Reading a nanobody interface on acylphosphatase, one mutant at a time

The target is an acylphosphatase from Bacteroidota, a member of a family of small enzymes that cleave acyl phosphates, and its sequence is: MNSLTRAGITVSGRVQGVGFRMWVKHQARSLDLSGFVRNCPDGSVYVEAEGGKEHVMQLISLCSTGPERSQVVDISYSFMPPTGTPEFIIR
The binder is a nanobody, and its starting sequence is: QVQLVESGGGLVQAGGSLRLSCTASGYTSDEYITAWYRQAPGKERELVAAIIYDDSTFYADSVKGRFTISRDNTKNTVSLQMDSLKPEDTAVYYCNALKSRGDSGRFKVFWGQGTQVTVSS

Structure prediction before any mutation:
């Protein structure tokens, strides 16, 4: 546990009300990532994920797909300093 | 208009090999996050492998050691070399690409139409 990467990810499209937040939590925990996911007032979903670089990038790639009922149109991401967060939660 | 074209699918016997290609058209690629997904009938689409702008790679556990993702910038192509194929690898394989530069990005999600891989016993 010597190196952490953290990214903020915004996902737009038909992404609320389709199980997106629970799906992201499941993916993130299976990748040993911490952070959170929340719905945004503008209809997007925002994710912060922290852990190994390869797994953070995998989560970004997974978010381009989303769960079966979703339709992702746009995705944006940026890296940020790690915080040392111990869990992945839904906000 | 950006299009992604998958090619290289086909029918192969178990233990055989195939090489899939994902070629971007409609613009000059700069930096991509490119991922291969597959979907068998009646199953969810699953992430198979990804390659990011600094050539770091990820593989699903089910394919690690058998599949290799690589990039050829001269052909604007990302390839998936699939060795030691098993019947459970049978699926439609899709690529997508997330255009990005450096440590941040914003882009439309692009998907190809898919290429069928069938592995017979």

Residues are counted straight along each chain as shown, not by an antibody numbering scheme. The structures are computed, and every effect on binding is read from a structure prediction model's scoring of the interface; nothing here is measured.

Where does the nanobody sit? In the starting model it covers two neighboring parts of the target. One is helical and offers Met57, Gln58, Ser61, Leu62, Ser64 and Thr65. The other is a strand running from Val73 to Tyr77. The binder's CDR3 lies along that strand, and its Gly105, Phe107 and Val109 share backbone hydrogen bonds with the target's Tyr77, Ile75 and Val73. The binder's Lys108 forms a salt bridge with the target's Asp74. On the helical side, the binder's Ile33 and Ile52 rest on Met57, Phe58 and Leu47 cover Gln58, and framework Tyr37 hydrogen-bonds to Ser61.

Each mutant below is compared with the parent, meaning the best design so far. Try answering each question before reading on.

1. The first mutation is in CDR3, Arg106 to Lys. In the parent, Arg106 lies against the target's Ser76.
Q: Would you expect Arg106 to Lys to loosen this binder's hold on the target?
A: Yes, the prediction is that it loosens, and the parent stays. The model gives no dependable placement for the mutant, so its contacts can't be read. Lysine keeps the positive charge but is the smaller side chain, so lost contact area is a possible reason.

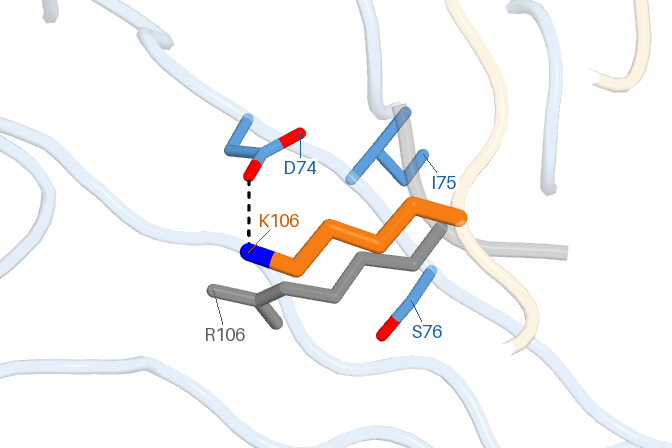
Arg106 to Lys, with the old side chain in gray, the new one in orange and the target's Asp74, Ile75 and Ser76 in blue. Throughout, dashed lines are the polar contacts of just the one model drawn; some don't hold up in repeat predictions, and the text doesn't count them.

2. Next, Ser104 to Tyr, also in CDR3. The parent's Ser104 has only marginal contact with the target's Tyr77.
Q: Is this binder improved by Ser104 to Tyr?
A: It appears not; binding is predicted to worsen, and the parent is kept. The mutant's pose is again too uncertain to interpret. A large aromatic ring may be hard to fit where a small serine sat, but no contact confirms this.

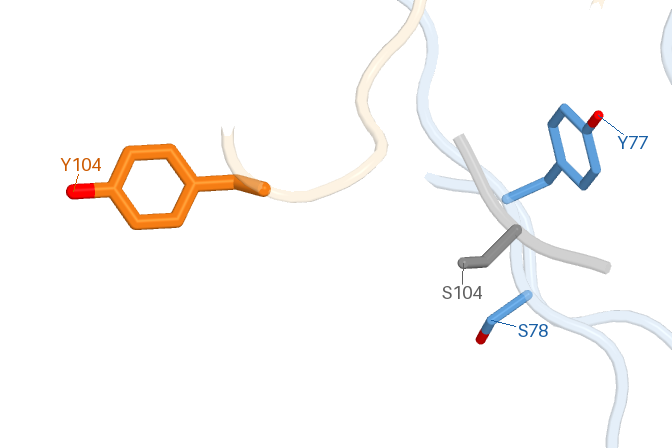
Ser104 to Tyr, laid onto the earlier design's pose, with the target's Tyr77 and Ser78.

3. Now Phe107 to Lys. In the parent, the Phe107 ring packs against the target's Tyr77, while its backbone hydrogen-bonds with the backbone of Ile75.
Q: Predict the consequence of Phe107 to Lys for target engagement.
A: Probably weaker engagement, so the parent remains. The model doesn't settle on a placement for this mutant. The likely reason is polarity: a charged chain replaces a greasy one beside Ile75 and Tyr77.

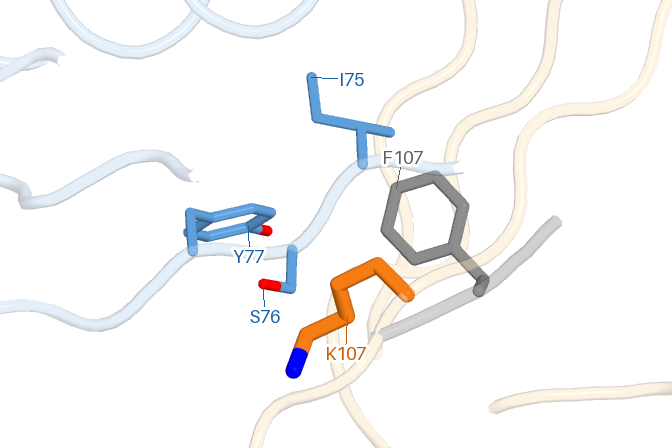
Phe107 to Lys, with the target's Ile75, Ser76 and Tyr77.

4. This mutant carries four mutations: Phe58 to Leu in CDR2, and Leu98 to Val, Ser100 to Glu and Phe107 to Gln in CDR3. In the parent, Phe58 packs on the target's Gln58, Leu98 on Ile75 and Phe107 on Tyr77, while Ser100 has no lasting contact.
Q: Would you expect these four mutations together to loosen this binder's hold on the target?
A: Yes, by the model's estimate it loosens, and the parent stands. No trustworthy pose shows which contacts survive. Polar glutamine in place of Phe107 may contribute, but four changes came together and none can be singled out.

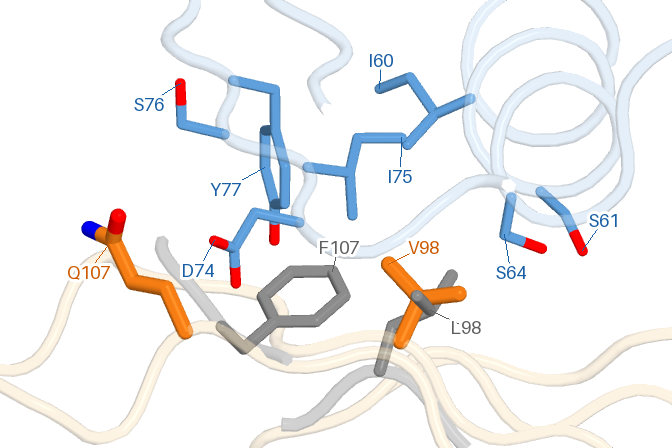
Phe107 to Gln and Leu98 to Val, laid onto the earlier design's pose, with the target's Ile60, Ser61, Ser64, Asp74, Ile75, Ser76 and Tyr77.

5. Here the mutation is Val109 to Met. The parent's Val109 is closely surrounded: it packs on the target's Ser64, Val73, Asp74 and Ile75, and pairs with Val73 through the backbone.
Q: Is this binder improved by Val109 to Met?
A: It appears not; the predicted binding is worse, and the parent carries on. The mutant's contacts can't be resolved with confidence. Methionine is just as greasy but longer, so the likely problem is size.

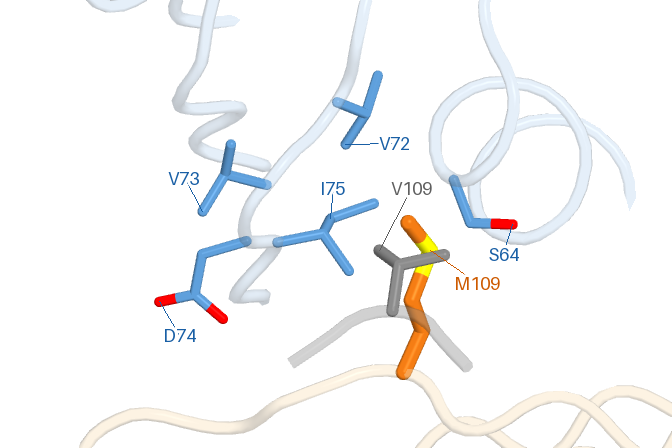
Val109 to Met, with the target's Ser64, Val72, Val73, Asp74 and Ile75.

6. Gly105 to Phe puts a large ring where the parent has no side chain at all. Gly105 contributes a backbone hydrogen bond with the target's Tyr77.
Q: Predict the consequence of Gly105 to Phe for target engagement.
A: Probably no real change in engagement, and with no gain the parent is retained. The model is unsure where the mutant sits, so whether the new ring touches anything, or the backbone bond survives, remains open.

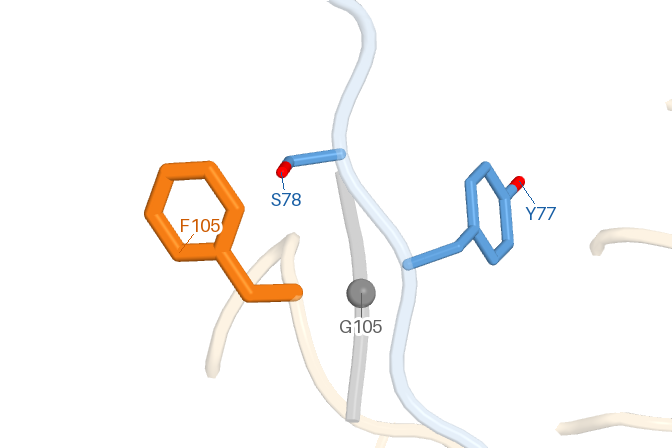
Gly105 to Phe, with the target's Tyr77 and Ser78.

7. Back to position 107, with Phe107 to Trp. The old ring packs on the target's Tyr77, above the backbone pairing with Ile75.
Q: Would you expect Phe107 to Trp to loosen this binder's hold on the target?
A: Yes, it is expected to loosen, and the parent is unchanged. The modelled placement is not reliable enough to list contacts. Tryptophan is still aromatic but bulkier, so there may be too little room for it.

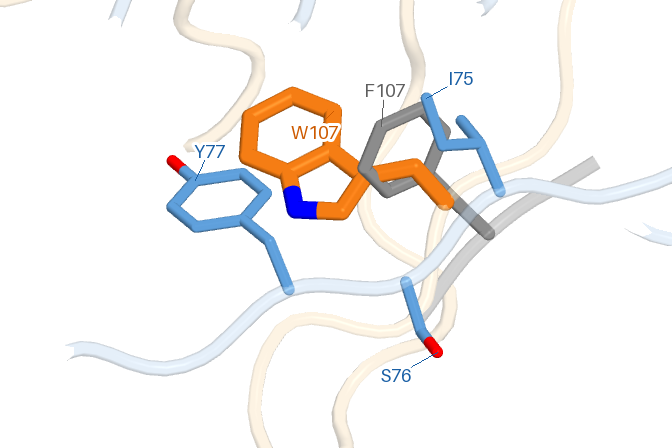
Phe107 to Trp, with the target's Ile75, Ser76 and Tyr77.

8. Position 109 returns with Val109 to Gln. The parent's valine touches the target's Ser64, Val73, Asp74 and Ile75 and keeps its backbone bond with Val73.
Q: Is this binder improved by Val109 to Gln?
A: It appears not; binding is predicted to weaken, and the parent holds its place. Once more the pose is too doubtful to read. Glutamine is both longer and more polar than valine, and either property could hurt here.

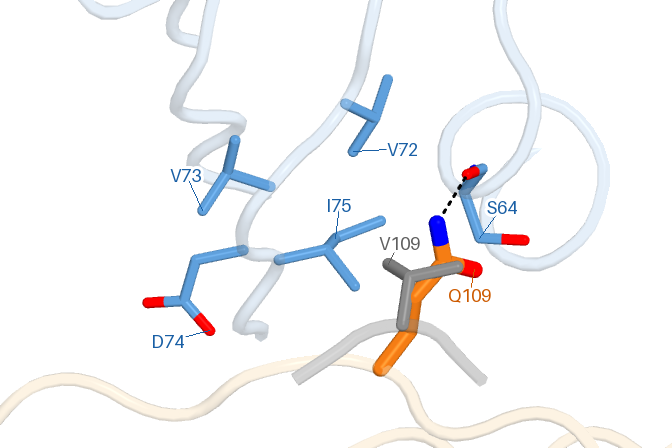
Val109 to Gln, with the target's Ser64, Val72, Val73, Asp74 and Ile75.

9. The mutation is Lys108 to Arg, one positive side chain for another. Lys108 packs on the target's Asp74 and forms a salt bridge with it.
Q: Predict the consequence of Lys108 to Arg for target engagement.
A: Probably much stronger engagement, and this mutant becomes the parent. Arg108 keeps the salt bridge and also packs on Val73. Elsewhere, the binder's Arg101 now pairs with Asp74 too, Tyr37 gains a hydrogen bond to the backbone of Leu62, and the binder's Glu44 is no longer close to the target's like-charged Glu68. The larger arginine probably gains by covering more surface while keeping its charge.

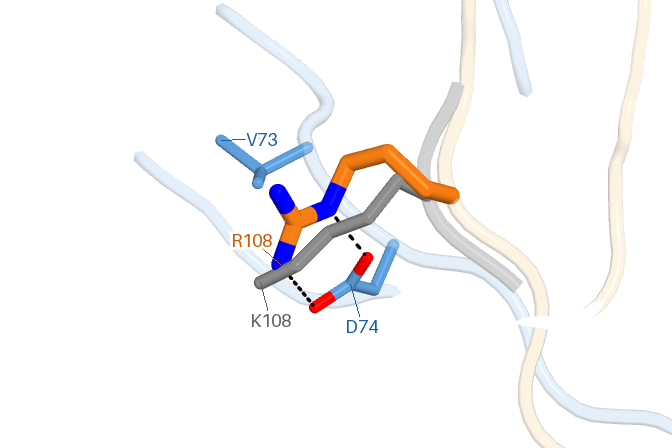
Lys108 to Arg, with the target's Val73 and Asp74.

10. Four mutations arrive together: Thr57 to His, Phe58 to His, Leu98 to Val and Phe107 to His. In the new parent, Thr57 is only marginally in contact with the target's Glu54, Phe58 packs on Glu54 and Gln58, Leu98 on Ile75, and Phe107 on Tyr77 while pairing with Ile75.
Q: Would you expect this set to loosen this binder's hold on the target?
A: Yes, it loosens a great deal in the prediction, and the parent with Arg108 stays. His58 hydrogen-bonds to Gln58 but leaves Glu54, and Val98 still packs on Ile75 and adds Tyr77. His107 loses both its backbone bond and its packing, and ends up just grazing Asp74. Arg101 also lets go of Asp74. The losses around the strand probably outweigh the gains, though the four mutations can't be separated.

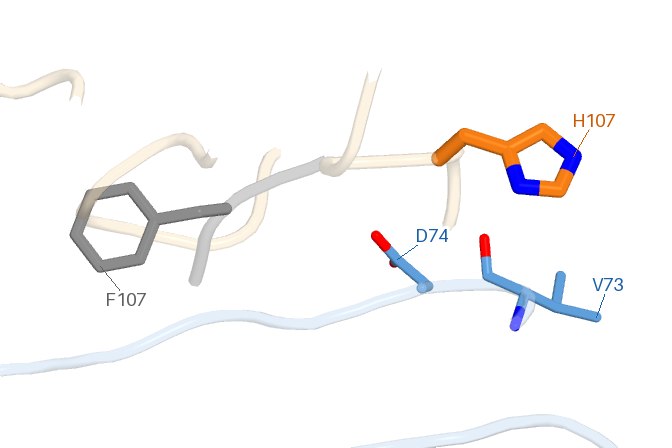
Phe107 to His, with the old binder laid onto the new pose, and the target's Val73 and Asp74.

11. Phe107 to Leu is tried alone. The parent's Phe107 packs on the target's Tyr77 and pairs with the backbone of Ile75.
Q: Is this binder improved by Phe107 to Leu?
A: It appears not; the predicted binding is about the same, so the parent keeps Phe107. Leu107 retains both the packing on Tyr77 and the backbone bond, while Arg101 no longer packs on Asp74. Leucine is smaller but still greasy, which probably explains why so little changes.

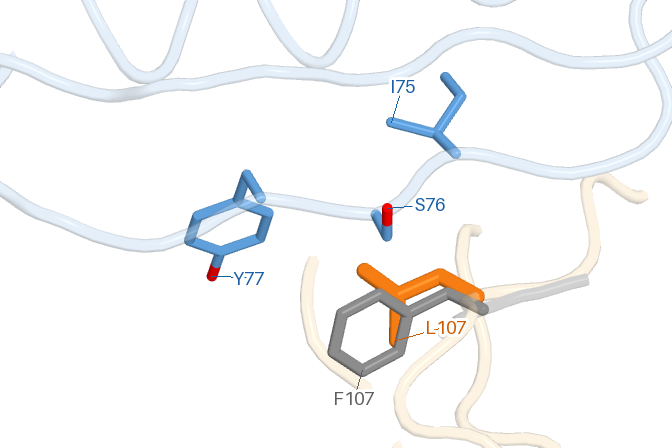
Phe107 to Leu, with the target's Ile75, Ser76 and Tyr77.

12. This mutant changes CDR1 and CDR2: Tyr32 to Val, Ile52 to Phe, Ser56 to Thr and Phe58 to Val. In the parent, Tyr32 packs on the target's Tyr77, Ile52 on Met57 and Phe58 on Glu54 and Gln58, while Ser56 is only loosely near Lys53.
Q: Predict the consequence of these four mutations for target engagement.
A: Probably much stronger engagement, and all four are carried into the new parent. Phe52 reaches Met57, Ile60 and Tyr77, Thr56 now packs on Met57, and Val58 keeps both contacts of the old phenylalanine. Val32 touches nothing steadily, but Ile33 moves onto Tyr77. Tyr59 gains a backbone hydrogen bond to Glu54, while Tyr37 loses its bond to Ser61. The wider greasy contact of Phe52 is a plausible contributor, but this mutant doesn't isolate it.

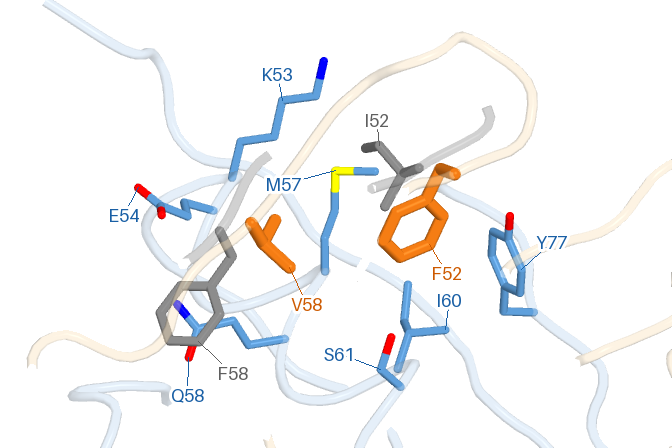
Ile52 to Phe and Phe58 to Val, with the target's Lys53, Glu54, Met57, Gln58, Ile60, Ser61 and Tyr77.

13. Phe107 to Leu comes back, now in the parent with the altered CDR1 and CDR2. Phe107 still packs on the target's Tyr77 and pairs with Ile75.
Q: Would you expect Phe107 to Leu to loosen this binder's hold on the target this time?
A: No, the prediction is that it tightens it, and Leu107 joins the parent. The backbone bond remains, and the side chain now packs on Ile75 as well as Tyr77. Asn96 also gains a hydrogen bond to Ser64. The same mutation made no difference earlier, so its value seems to depend on the surrounding residues.

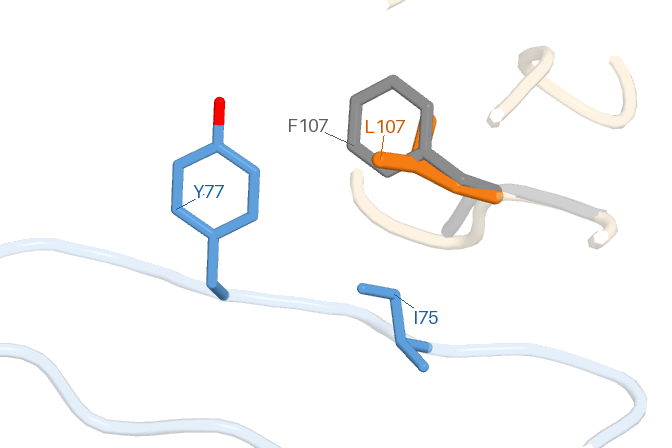
Phe107 to Leu in the later parent, with the target's Ile75 and Tyr77.

14. Four mutations again: Ile33 to Thr, Thr56 to Gly, Arg108 to Glu and Val109 to Pro. The parent's Ile33 packs on the target's Tyr77 and Thr56 on Met57. Arg108 has its salt bridge with Asp74, and Val109 its packing and its backbone bond with Val73.
Q: Is this binder improved by the four mutations together?
A: It appears not; binding is predicted to be far worse, and the parent is untouched. The model offers no firm pose. Glu108 would bring a negative charge towards Asp74, a likely source of repulsion, but the blame can't be divided among the four.

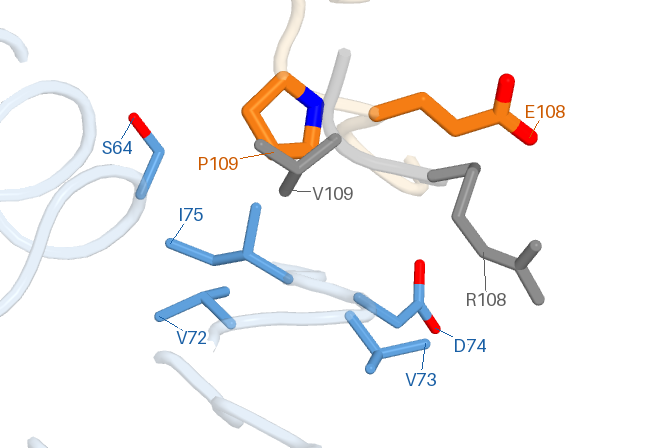
Val109 to Pro and Arg108 to Glu, with the target's Ser64, Val72, Val73, Asp74 and Ile75.

15. The next set is Tyr59 to Asn, Arg101 to Met, Leu107 to Tyr and Arg108 to Tyr. In the parent, the backbone of Tyr59 hydrogen-bonds to the target's Glu54 and Gln58, Arg101 and Arg108 both form salt bridges with Asp74, and Leu107 packs on Ile75 and Tyr77.
Q: Predict the consequence of this set for target engagement.
A: Probably weaker engagement, so the parent persists. Asn59 keeps the backbone bonds. Met101 has only slight contact with Asp74, and Tyr108 packs on it without a salt bridge. Tyr107 still pairs with Ile75 but packs only on Tyr77. Asn96 loses its bond to Ser64, while Tyr37 gains one to Ser61. Losing two positive charges near Asp74 is a likely factor, though not an isolated one.

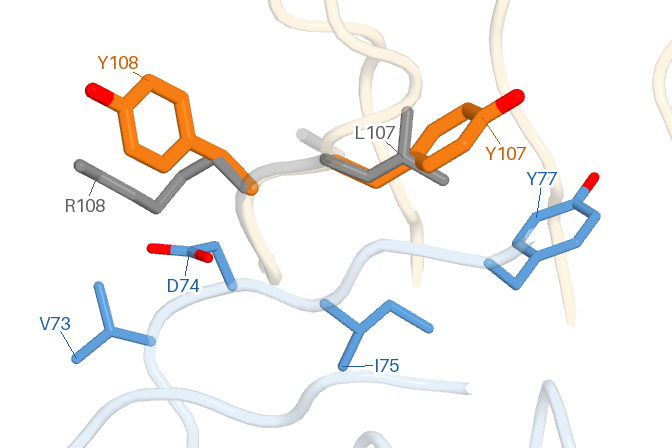
Leu107 to Tyr and Arg108 to Tyr, with the target's Val73, Asp74, Ile75 and Tyr77.

16. A single mutation in CDR2, Phe52 to Gly, removes a whole side chain. In this parent, Phe52 packs on the target's Met57.
Q: Would you expect Phe52 to Gly to loosen this binder's hold on the target?
A: Yes, it loosens greatly by prediction, and Phe52 stays in the parent. Gly52 scarcely reaches Met57, and the whole pose shifts. Tyr59 loses its backbone bonds to Glu54 and Gln58, and Tyr37 exchanges its bond to the backbone of Leu62 for one to Ser64. Without the large greasy ring on Met57, the binder probably loses an anchor.

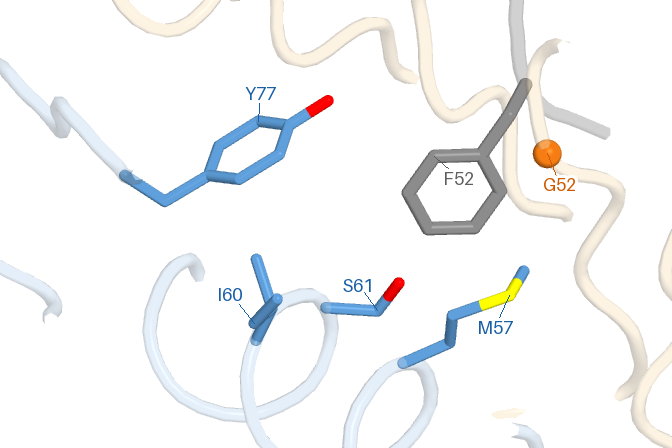
Phe52 to Gly, with the target's Met57, Ile60, Ser61 and Tyr77.

17. Four more: Tyr59 to Phe, Arg106 to Asn, Arg108 to Gln and Val109 to Ile. In the parent, Tyr59 makes its backbone bonds to the target's Glu54 and Gln58, Arg106 and Arg108 both form salt bridges with Asp74, and Val109 packs on Ser64, Val73 and Asp74 and pairs with Val73.
Q: Is this binder improved by these four mutations?
A: It appears not; the predicted binding worsens, and the parent goes on unchanged. Phe59 keeps the backbone bonds. Asn106 packs on Asp74 without a salt bridge, and Gln108 has only faint contact there. Ile109 finds other neighbors, Val72 and Ile75 among them, but loses the backbone bond with Val73. Neutral side chains facing Asp74 are a likely part of the cause, inseparable here from the change at 109.

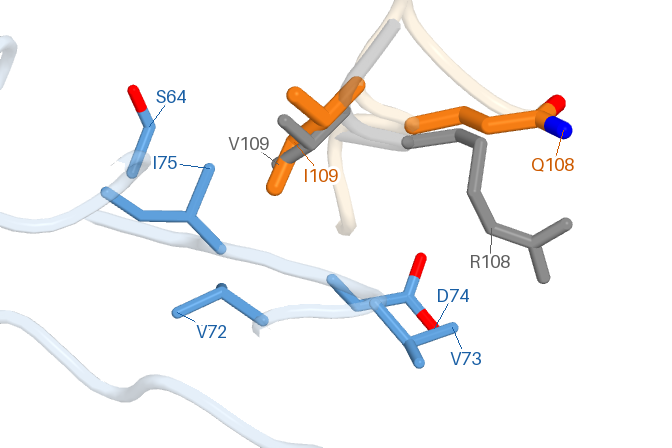
Val109 to Ile and Arg108 to Gln, with the target's Ser64, Val72, Val73, Asp74 and Ile75.

18. Leu107 to Ile swaps one greasy side chain for another of the same size. Leu107 packs on the target's Ile75 and Tyr77 and pairs with the backbone of Ile75.
Q: Predict the consequence of Leu107 to Ile for target engagement.
A: Probably much weaker engagement, and the parent keeps Leu107. Yet Ile107 shows the same packing and the same backbone bond. Elsewhere, Leu47 loses its contact with Ser61 and Tyr37 gains a bond to Ser64. These contacts don't explain so large a drop.

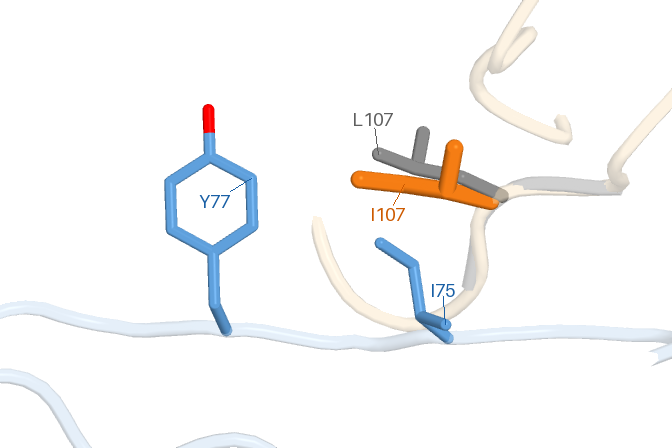
Leu107 to Ile, with the target's Ile75 and Tyr77.

19. Finally, Leu107 to Ser, starting from the same leucine contacts with the target's Ile75 and Tyr77.
Q: Would you expect Leu107 to Ser to loosen this binder's hold on the target?
A: Yes, the model expects a much looser hold, and the parent remains. Ser107 keeps the backbone pairing and adds a side-chain hydrogen bond to the backbone of Ile75, but its packing is gone. Tyr59 also loses its backbone bonds to Glu54 and Gln58. The small polar side chain probably can't replace leucine's greasy contact.

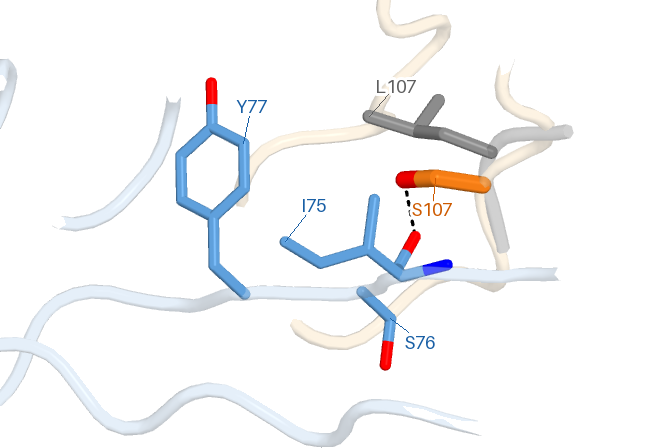
Leu107 to Ser, with the target's Ile75, Ser76 and Tyr77.

The best design overall is therefore the parent that entered the last question. It differs from the start by Tyr32 to Val, Ile52 to Phe, Ser56 to Thr, Phe58 to Val, Phe107 to Leu and Lys108 to Arg, and its predicted binding is far stronger than the starting design's. Its sequence is: QVQLVESGGGLVQAGGSLRLSCTASGYTSDEVITAWYRQAPGKERELVAAIFYDDTTVYADSVKGRFTISRDNTKNTVSLQMDSLKPEDTAVYYCNALKSRGDSGRLRVFWGQGTQVTVSS

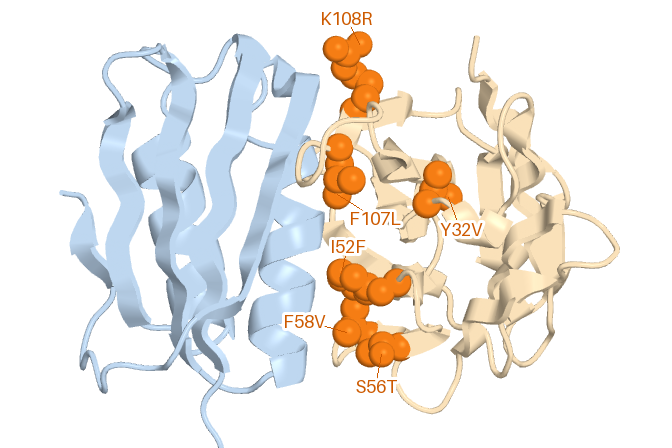
The whole final complex, with the target in pale blue, the binder in pale orange, and the side chains that differ from the start as orange spheres.

What, then, does this target want from a binder? The predictions favor positive charge around the target's Asp74. Arginine at 108 does better than lysine, and the mutants that put glutamate, tyrosine or glutamine there all lose, though always alongside other mutations. Arg106 is best left alone, since even lysine is predicted to weaken binding. Arg101 also pairs with Asp74, but its own share is untested.

Against Ile75 and Tyr77, position 107 calls for a greasy side chain of the right size and shape. Leucine is favored, clearly so only once CDR1 and CDR2 have changed. Lysine, tryptophan, isoleucine and serine each lose on their own, and the isoleucine result warns that similar contacts don't guarantee similar predicted binding.

Position 109 favors a compact valine: methionine and glutamine both lose alone. On the helical side, position 52 wants a large greasy side chain over Met57, as the glycine mutant shows. Valine at 58 and threonine at 56 fit well in the best design, but their separate effects are unknown.

What is best avoided? The predictions speak against negative or neutral side chains facing Asp74, polar ones at 107, longer ones at 109, and a tyrosine at 104. Position 105 seems more tolerant, but a large ring there brings no predicted gain.